The starting design is a 76-residue helical minibinder that sits against a group II truncated hemoglobin from Streptomyces. Every structure and binding outcome here is predicted from modelled complexes, and none is measured.

Target: MAGTTLEVTVTMYDHVGGEDALRRLAEAFHRAAVADPQIGRMFRYTGDAHVRHLTAYLVEVFGHGSAFTDEIGGFEHVKKMHADLRITDEQRERFVELMLAAADEVELPDDERFRTRFEEQLRRAAAITTRASRMSQEDLGTRHGTLGRWTW

Starting design: MSEEEFERLLREYENSPSILDDLERELRARGRLTPEPRRKLRDMRADYEDYRRYKGGPLFEFKFYRDMSFLLSARR

This is the structural model for those sequences.
Amino acid sequence: MAGTTLEVTVTMYDHVGGEDALRRLAEAFHRAAVADPQIGRMFRYTGDAHVRHLTAYLVEVFGHGSAFTDEIGGFEHVKKMHADLRITDEQRERFVELMLAAADEVELPDDERFRTRFEEQLRRAAAITTRASRMSQEDLGTRHGTLGRWTW
Amino acid sequence: MSEEEFERLLREYENSPSILDDLERELRARGRLTPEPRRKLRDMRADYEDYRRYKGGPLFEFKFYRDMSFLLSARR
Repeated sequence: MAGTTLEVTVTMYDHVGGEDALRRLAEAFHRAAVADPQIGRMFRYTGDAHVRHLTAYLVEVFGHGSAFTDEIGGFEHVKKMHADLRITDEQRERFVELMLAAADEVELPDDERFRTRFEEQLRRAAAITTRASRMSQEDLGTRHGTLGRWTW
Repeated sequence: MSEEEFERLLREYENSPSILDDLERELRARGRLTPEPRRKLRDMRADYEDYRRYKGGPLFEFKFYRDMSFLLSARR
């Protein structure tokens, strides 16, 4: 046990290749989303802010720092962004598909441990945001929570 | 609304939320400031504060398009 703690102390952030890898993922996802006939309308008018905020979100949930929470409003901002969008189950599944395809495109690690946890956490996050999307800003304002961390 | 009109309104809105005050005044004058328009205006103001505070945000422009289209229609 002593002398080998890499598996215990290595975050998904370190495993994935850090901020640069996550930025490439966010960029690839954004391009695919904008072009997608099912969900592209939600992203048609987003600018550089989408990639910047998604990158910060991914960096934080992958275990590196708290910049999204400290500088971009964290979980409260995520809730407000999605309030009253009324995301359908089909739109949620398409979002997940495009994110997984983006992970392949930018060649994130493809080991079974990483891909299994990545998809599990991605689907959990998508389900939370889909539920939030079916609530008003007012109703969401009565809920409390923090941005979850995507751990092994 | 046309793409050109939307882009003009969005650019103006990014600099100042004053168009919301104008719309609220118009809706009130026409007796159309009902609960739903009032709620949208409140939510849009909160979203604008987040936009300014966080230097933009994903979905901001989409929500503005949707909500502004609703408000412009509701004043009629």

The binder's helix 1 lies beside target R44 and Y45, while helix 3 makes polar contacts with target K80, D84, Q137 and E138. The following loop rests near target H53, I72 and M81, and helix 4 covers target R41, M42 and L85. Each candidate makes substitutions in the baseline, the best binder so far.

Problem: Binder R42, in helix 3, forms a salt bridge with target E138. What's the likely effect of R42→H?

Solution: Likely a loss in binding. The candidate has no reliable modelled position, but histidine, shorter and mostly uncharged, is plausibly a poorer partner for glutamate.

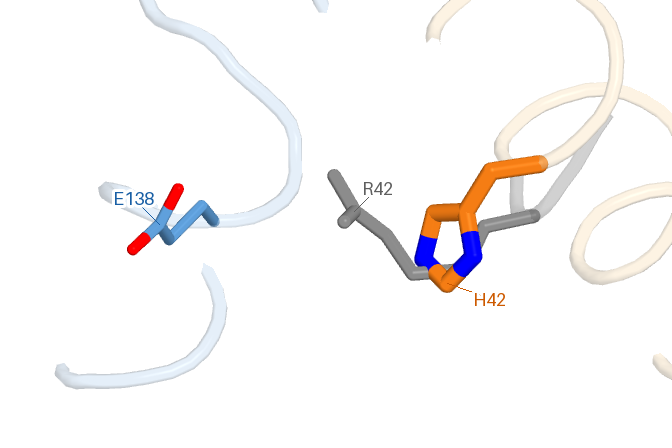
R42→H beside target E138, with the old side chain gray, the new one orange and target residues blue. These views use one predicted model apiece and draw its polar contacts as dashes; the discussion ignores those that don't recur across predictions.

Problem: Binder D43 in helix 3 rests against target Q137, and binder E61 in helix 4 against target Y45. Does D43→P/E61→Y make a weaker binder?

Solution: Yes, it is predicted to be weaker. Its placement is uncertain. Proline may disrupt helix 3, though the two effects cannot be separated.

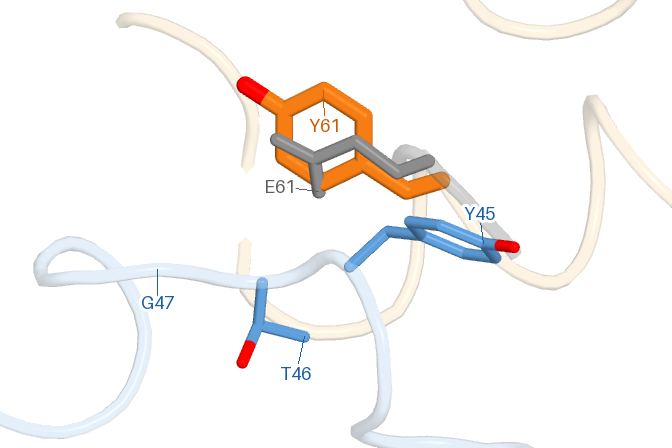
E61→Y near target Y45, T46 and G47.

Problem: Binder R66, in helix 4, lies against target loop residue D84 and hydrogen-bonds to its backbone. How does predicted affinity change with R66→Y?

Solution: Predicted affinity falls sharply, and no dependable arrangement emerges. Tyrosine probably cannot replace arginine's flexible reach and positive charge beside an acidic residue.

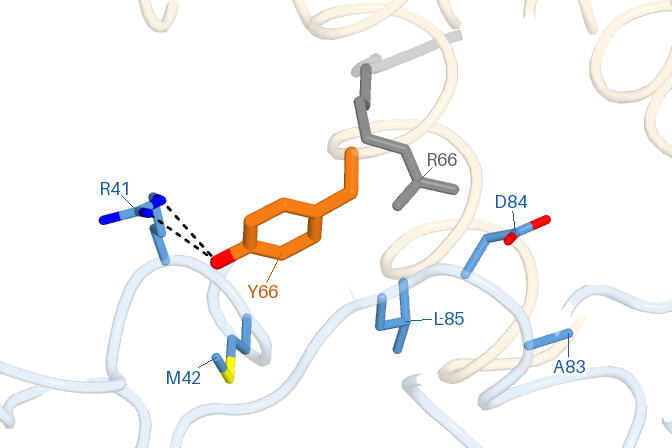
R66→Y near target R41, M42, D84 and L85.

Problem: Binder F62, in helix 4, nestles against target R41, M42 and L85. After F62→Y, does the binder attach better?

Solution: Yes, it is predicted to attach better, and Y62 joins the baseline. The ring keeps the same neighbours, although binder R42 loses its salt bridge to target E138. The hydroxyl may suit this partly polar patch, but the contacts do not clearly explain the gain.

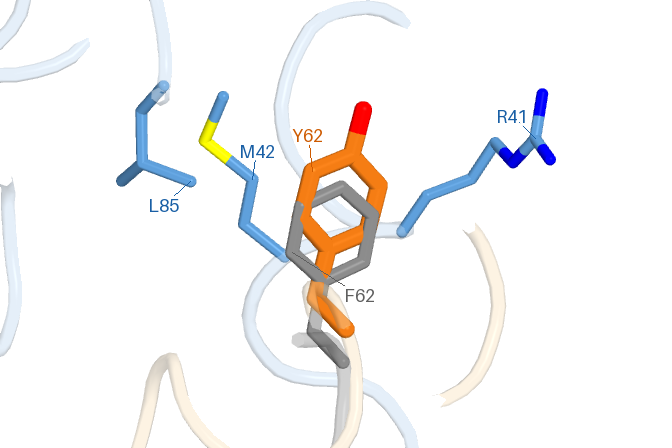
F62→Y with target R41, M42 and L85.

Problem: Binder loop residue P58 touches target F43, T46, H50 and M81. Is the P58→W candidate stronger or weaker than the baseline?

Solution: Neither, it is predicted to be about on par, so proline stays. Tryptophan reaches target H50, L54, Y57, F68, V78 and M81. The cost of accommodating it may offset the added hydrophobic contact.

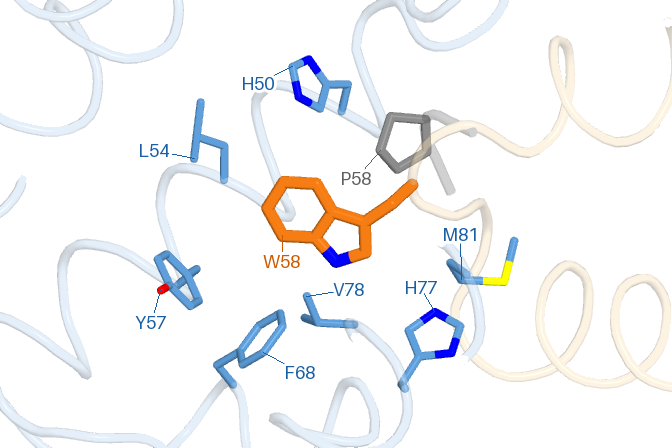
P58→W among target H50, L54, Y57, F68, V78 and M81.

Problem: Binder E61 leans on target Y45. In the model, does E61→F tighten or loosen the complex?

Solution: Neither; the modelled complex is about as tight, and the baseline stands. Phenylalanine also meets target Y45, apparently to no advantage. Binder D50 trades its salt bridge with target K80 for a hydrogen bond to target H77.

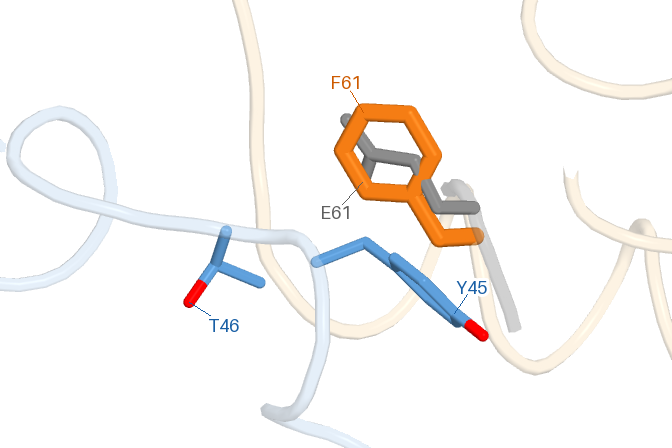
E61→F beside target Y45 and T46.

Problem: Binder E3, in helix 1, forms a salt bridge with target R44, while binder E61 contacts target Y45. What's the likely effect of E3→D/E61→K?

Solution: Likely a loss in binding. Both contacts survive, so they leave the result unexplained. One possibility is that lysine's positive charge is unwelcome near target R41 and R44.

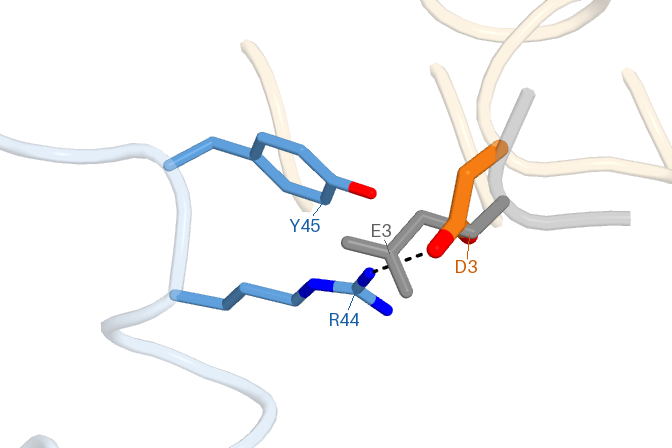
E3→D beside target R44 and Y45.

Problem: Binder A46, in helix 3, only grazes target Q137. Does A46→S weaken the binder?

Solution: No, it is predicted to be stronger, and S46 is carried forward. The residue now hydrogen-bonds to target K80 through both backbone and side chain. Binder D50 also gains contact with target H77, and binder K63 bonds to the backbone of target M81. A small hydroxyl seems to add polar bonding without crowding.

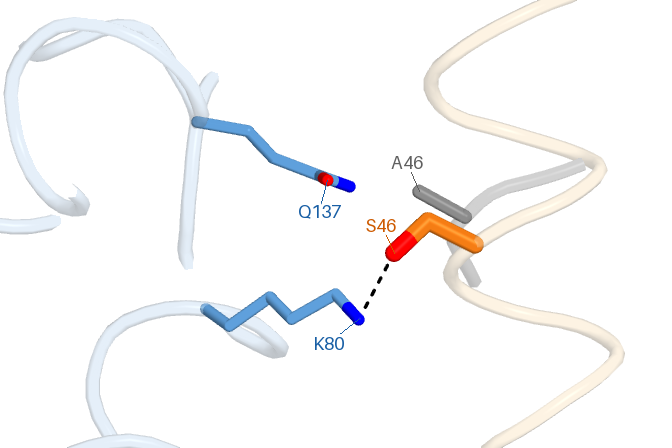
A46→S with target K80 and Q137.

Problem: Binder D47, in helix 3, hydrogen-bonds to target Q137. What happens to predicted affinity with D47→S?

Solution: Predicted affinity falls. Serine keeps that bond, but the recently gained contacts with target H77 and M81 disappear, as does a salt bridge from binder E3 to target R41. Aspartate may help seat the whole binder.

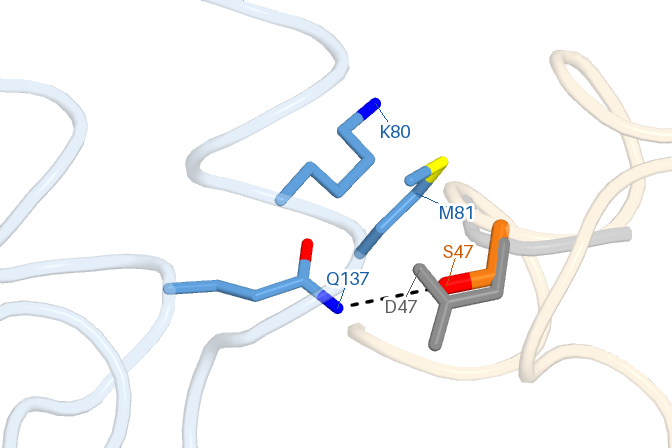
D47→S near target K80, M81 and Q137.

Problem: In this baseline, binder E3 pairs with target R41. Does the binder attach better after E3→D alone?

Solution: No, it is expected to attach about as before, so glutamate stays. Aspartate pairs with target R44 and hydrogen-bonds to target Y45, apparently an even trade. This points to E61→K in the earlier paired loss, though the baseline has since changed.

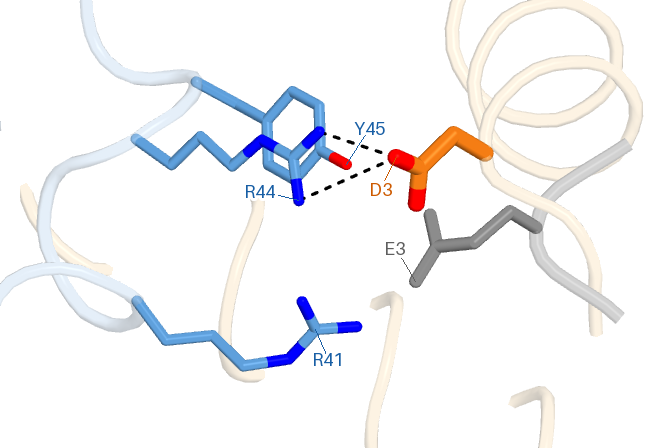
E3→D with target R41, R44 and Y45.

Problem: Binder loop residue G56 brushes target A49 and H53. Is the G56→F candidate stronger or weaker than the baseline?

Solution: Weaker, by prediction. The ring reaches target H77, but binder K55 loses its backbone hydrogen bond to target R52, and binder E3 and D50 lose contacts too. The added bulk may displace the loop.

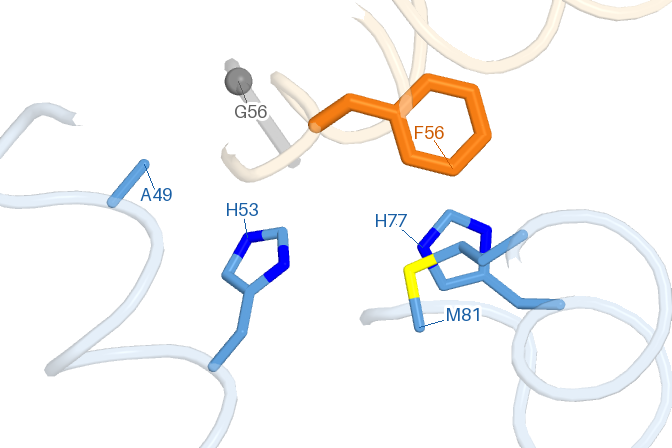
G56→F near target A49, H53, H77 and M81.

Problem: At the same lightly touching glycine, does G56→T tighten or loosen the modelled complex?

Solution: It loosens the modelled complex. Threonine only skims target H53, H77 and M81. Binder P58 gains contact with target F43 and T46, but hydrogen bonds to target R52 and M81 are lost. With two dissimilar replacements faring worse, the loop may need glycine's small size or backbone freedom.

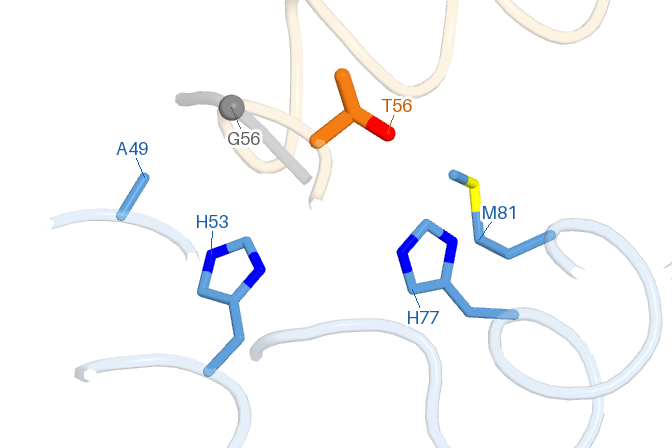
G56→T near target A49, H53, H77 and M81.

Problem: Binder P58 now makes only glancing contact with target H50, H53 and M81. How does predicted affinity respond to P58→D?

Solution: Predicted affinity holds roughly steady, and the baseline is kept. Aspartate hydrogen-bonds to target H53 and H77 and touches target M81. Binder D50 and K63 lose contacts with target H77 and M81 respectively, perhaps cancelling the benefit.

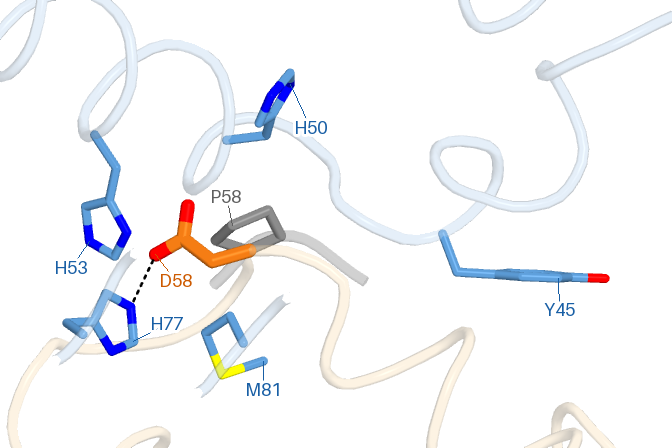
P58→D among target H50, H53, H77 and M81.

Problem: Binder P58 has those same faint contacts, and binder E61 now scarcely reaches target R44 and Y45. After P58→D/E61→P, does the binder attach better?

Solution: Yes, it attaches better in the prediction, and both substitutions enter the baseline. Binder D58 rests on target H53, and binder P61 on target Y45. Binder R42 regains target E138, and the backbone bond to target H53 passes from binder Y54 to G56. Since P58→D alone changes little, proline appears to matter, perhaps by stiffening the start of helix 4. Whether it needs the aspartate is untested.

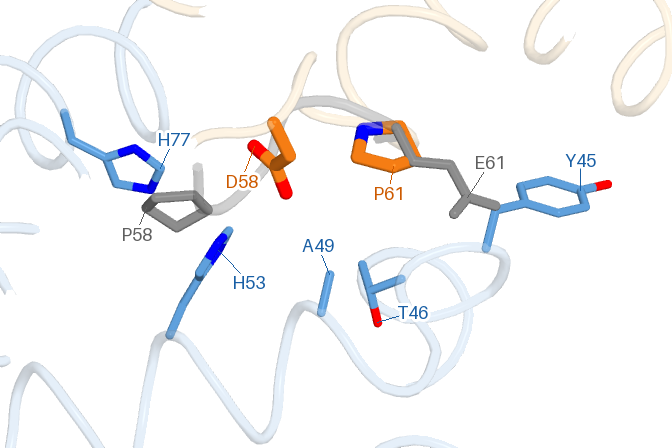
P58→D/E61→P near target Y45, H53 and H77, with the old binder laid onto the new pose.

Problem: Binder K63, in helix 4, hydrogen-bonds to target Q137 and the backbone of target K80. What's the likely effect of K63→S?

Solution: Likely a large loss in binding. The candidate cannot be placed with confidence. Serine is presumably too short to link these two parts of the target.

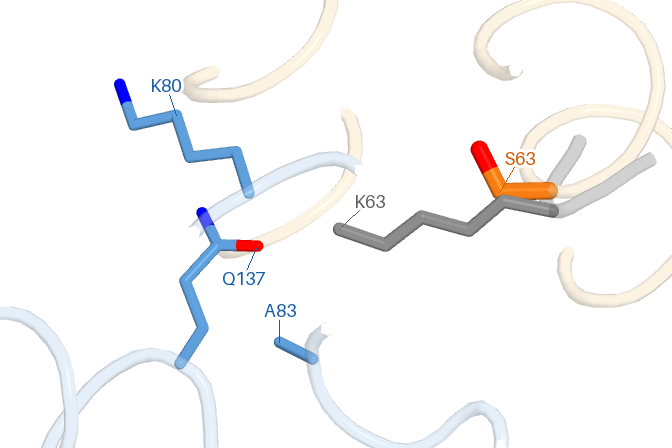
K63→S near target K80, A83 and Q137, with the candidate laid onto the earlier design's pose.

Problem: Binder loop residue G57 lightly touches target H53, E71 and I72. Does G57→Q make a weaker binder?

Solution: Yes, it is predicted to be far weaker. Glutamine lies against target H77 and hydrogen-bonds to it, which does not explain the drop. The turn may require a backbone shape that glycine adopts more easily.

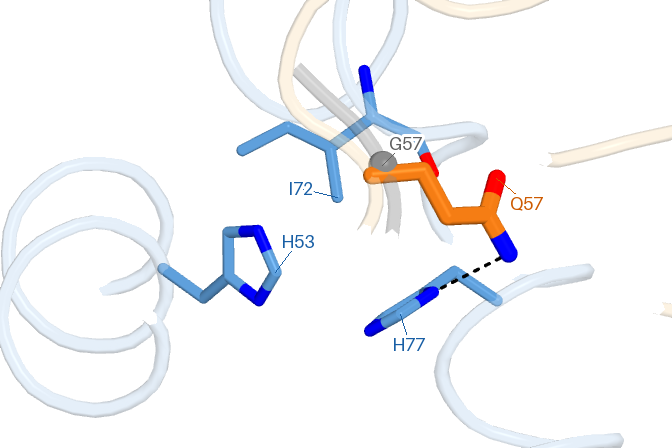
G57→Q near target H53, I72 and H77.

The best design carries A46→S/P58→D/E61→P/F62→Y. It is predicted to bind far better than the start, with a confidently modelled interface.

Final design: MSEEEFERLLREYENSPSILDDLERELRARGRLTPEPRRKLRDMRSDYEDYRRYKGGDLFPYKFYRDMSFLLSARR

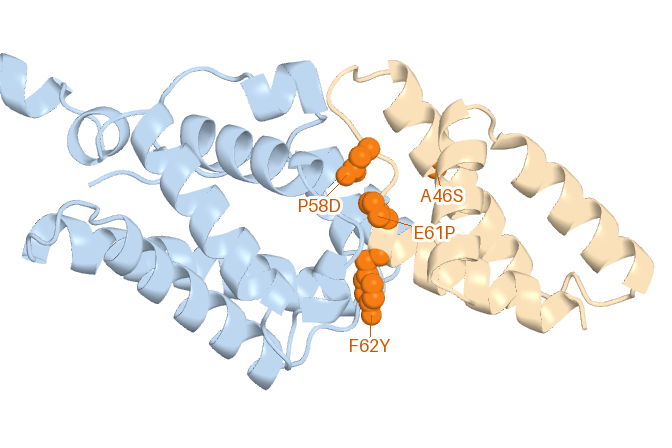
The final complex, with the target pale blue, the binder pale orange and side chains that differ from the start as orange spheres.

Against this target, the predictions favor long, positive hydrogen-bond donors at binder positions 63 and 66, reaching the backbone of target K80 and D84. They favor tyrosine at 62, which covers target M42 and L85 and, in the final model, hydrogen-bonds to target R41. Along helix 3 they favor a polar face, with binder R42 meeting target E138, binder S46 and D50 meeting target K80, and binder D47 meeting target Q137. Binder D58 and P61 are favored as a pair, beside target H53 and Y45, while either acidic residue serves at binder position 3.

The predictions argue against replacing binder G56 or G57 and, less certainly, against proline within helix 3 or lysine at binder position 61. Large aromatic side chains at binder positions 58 and 61 bring no predicted gain, even where they touch more of the target.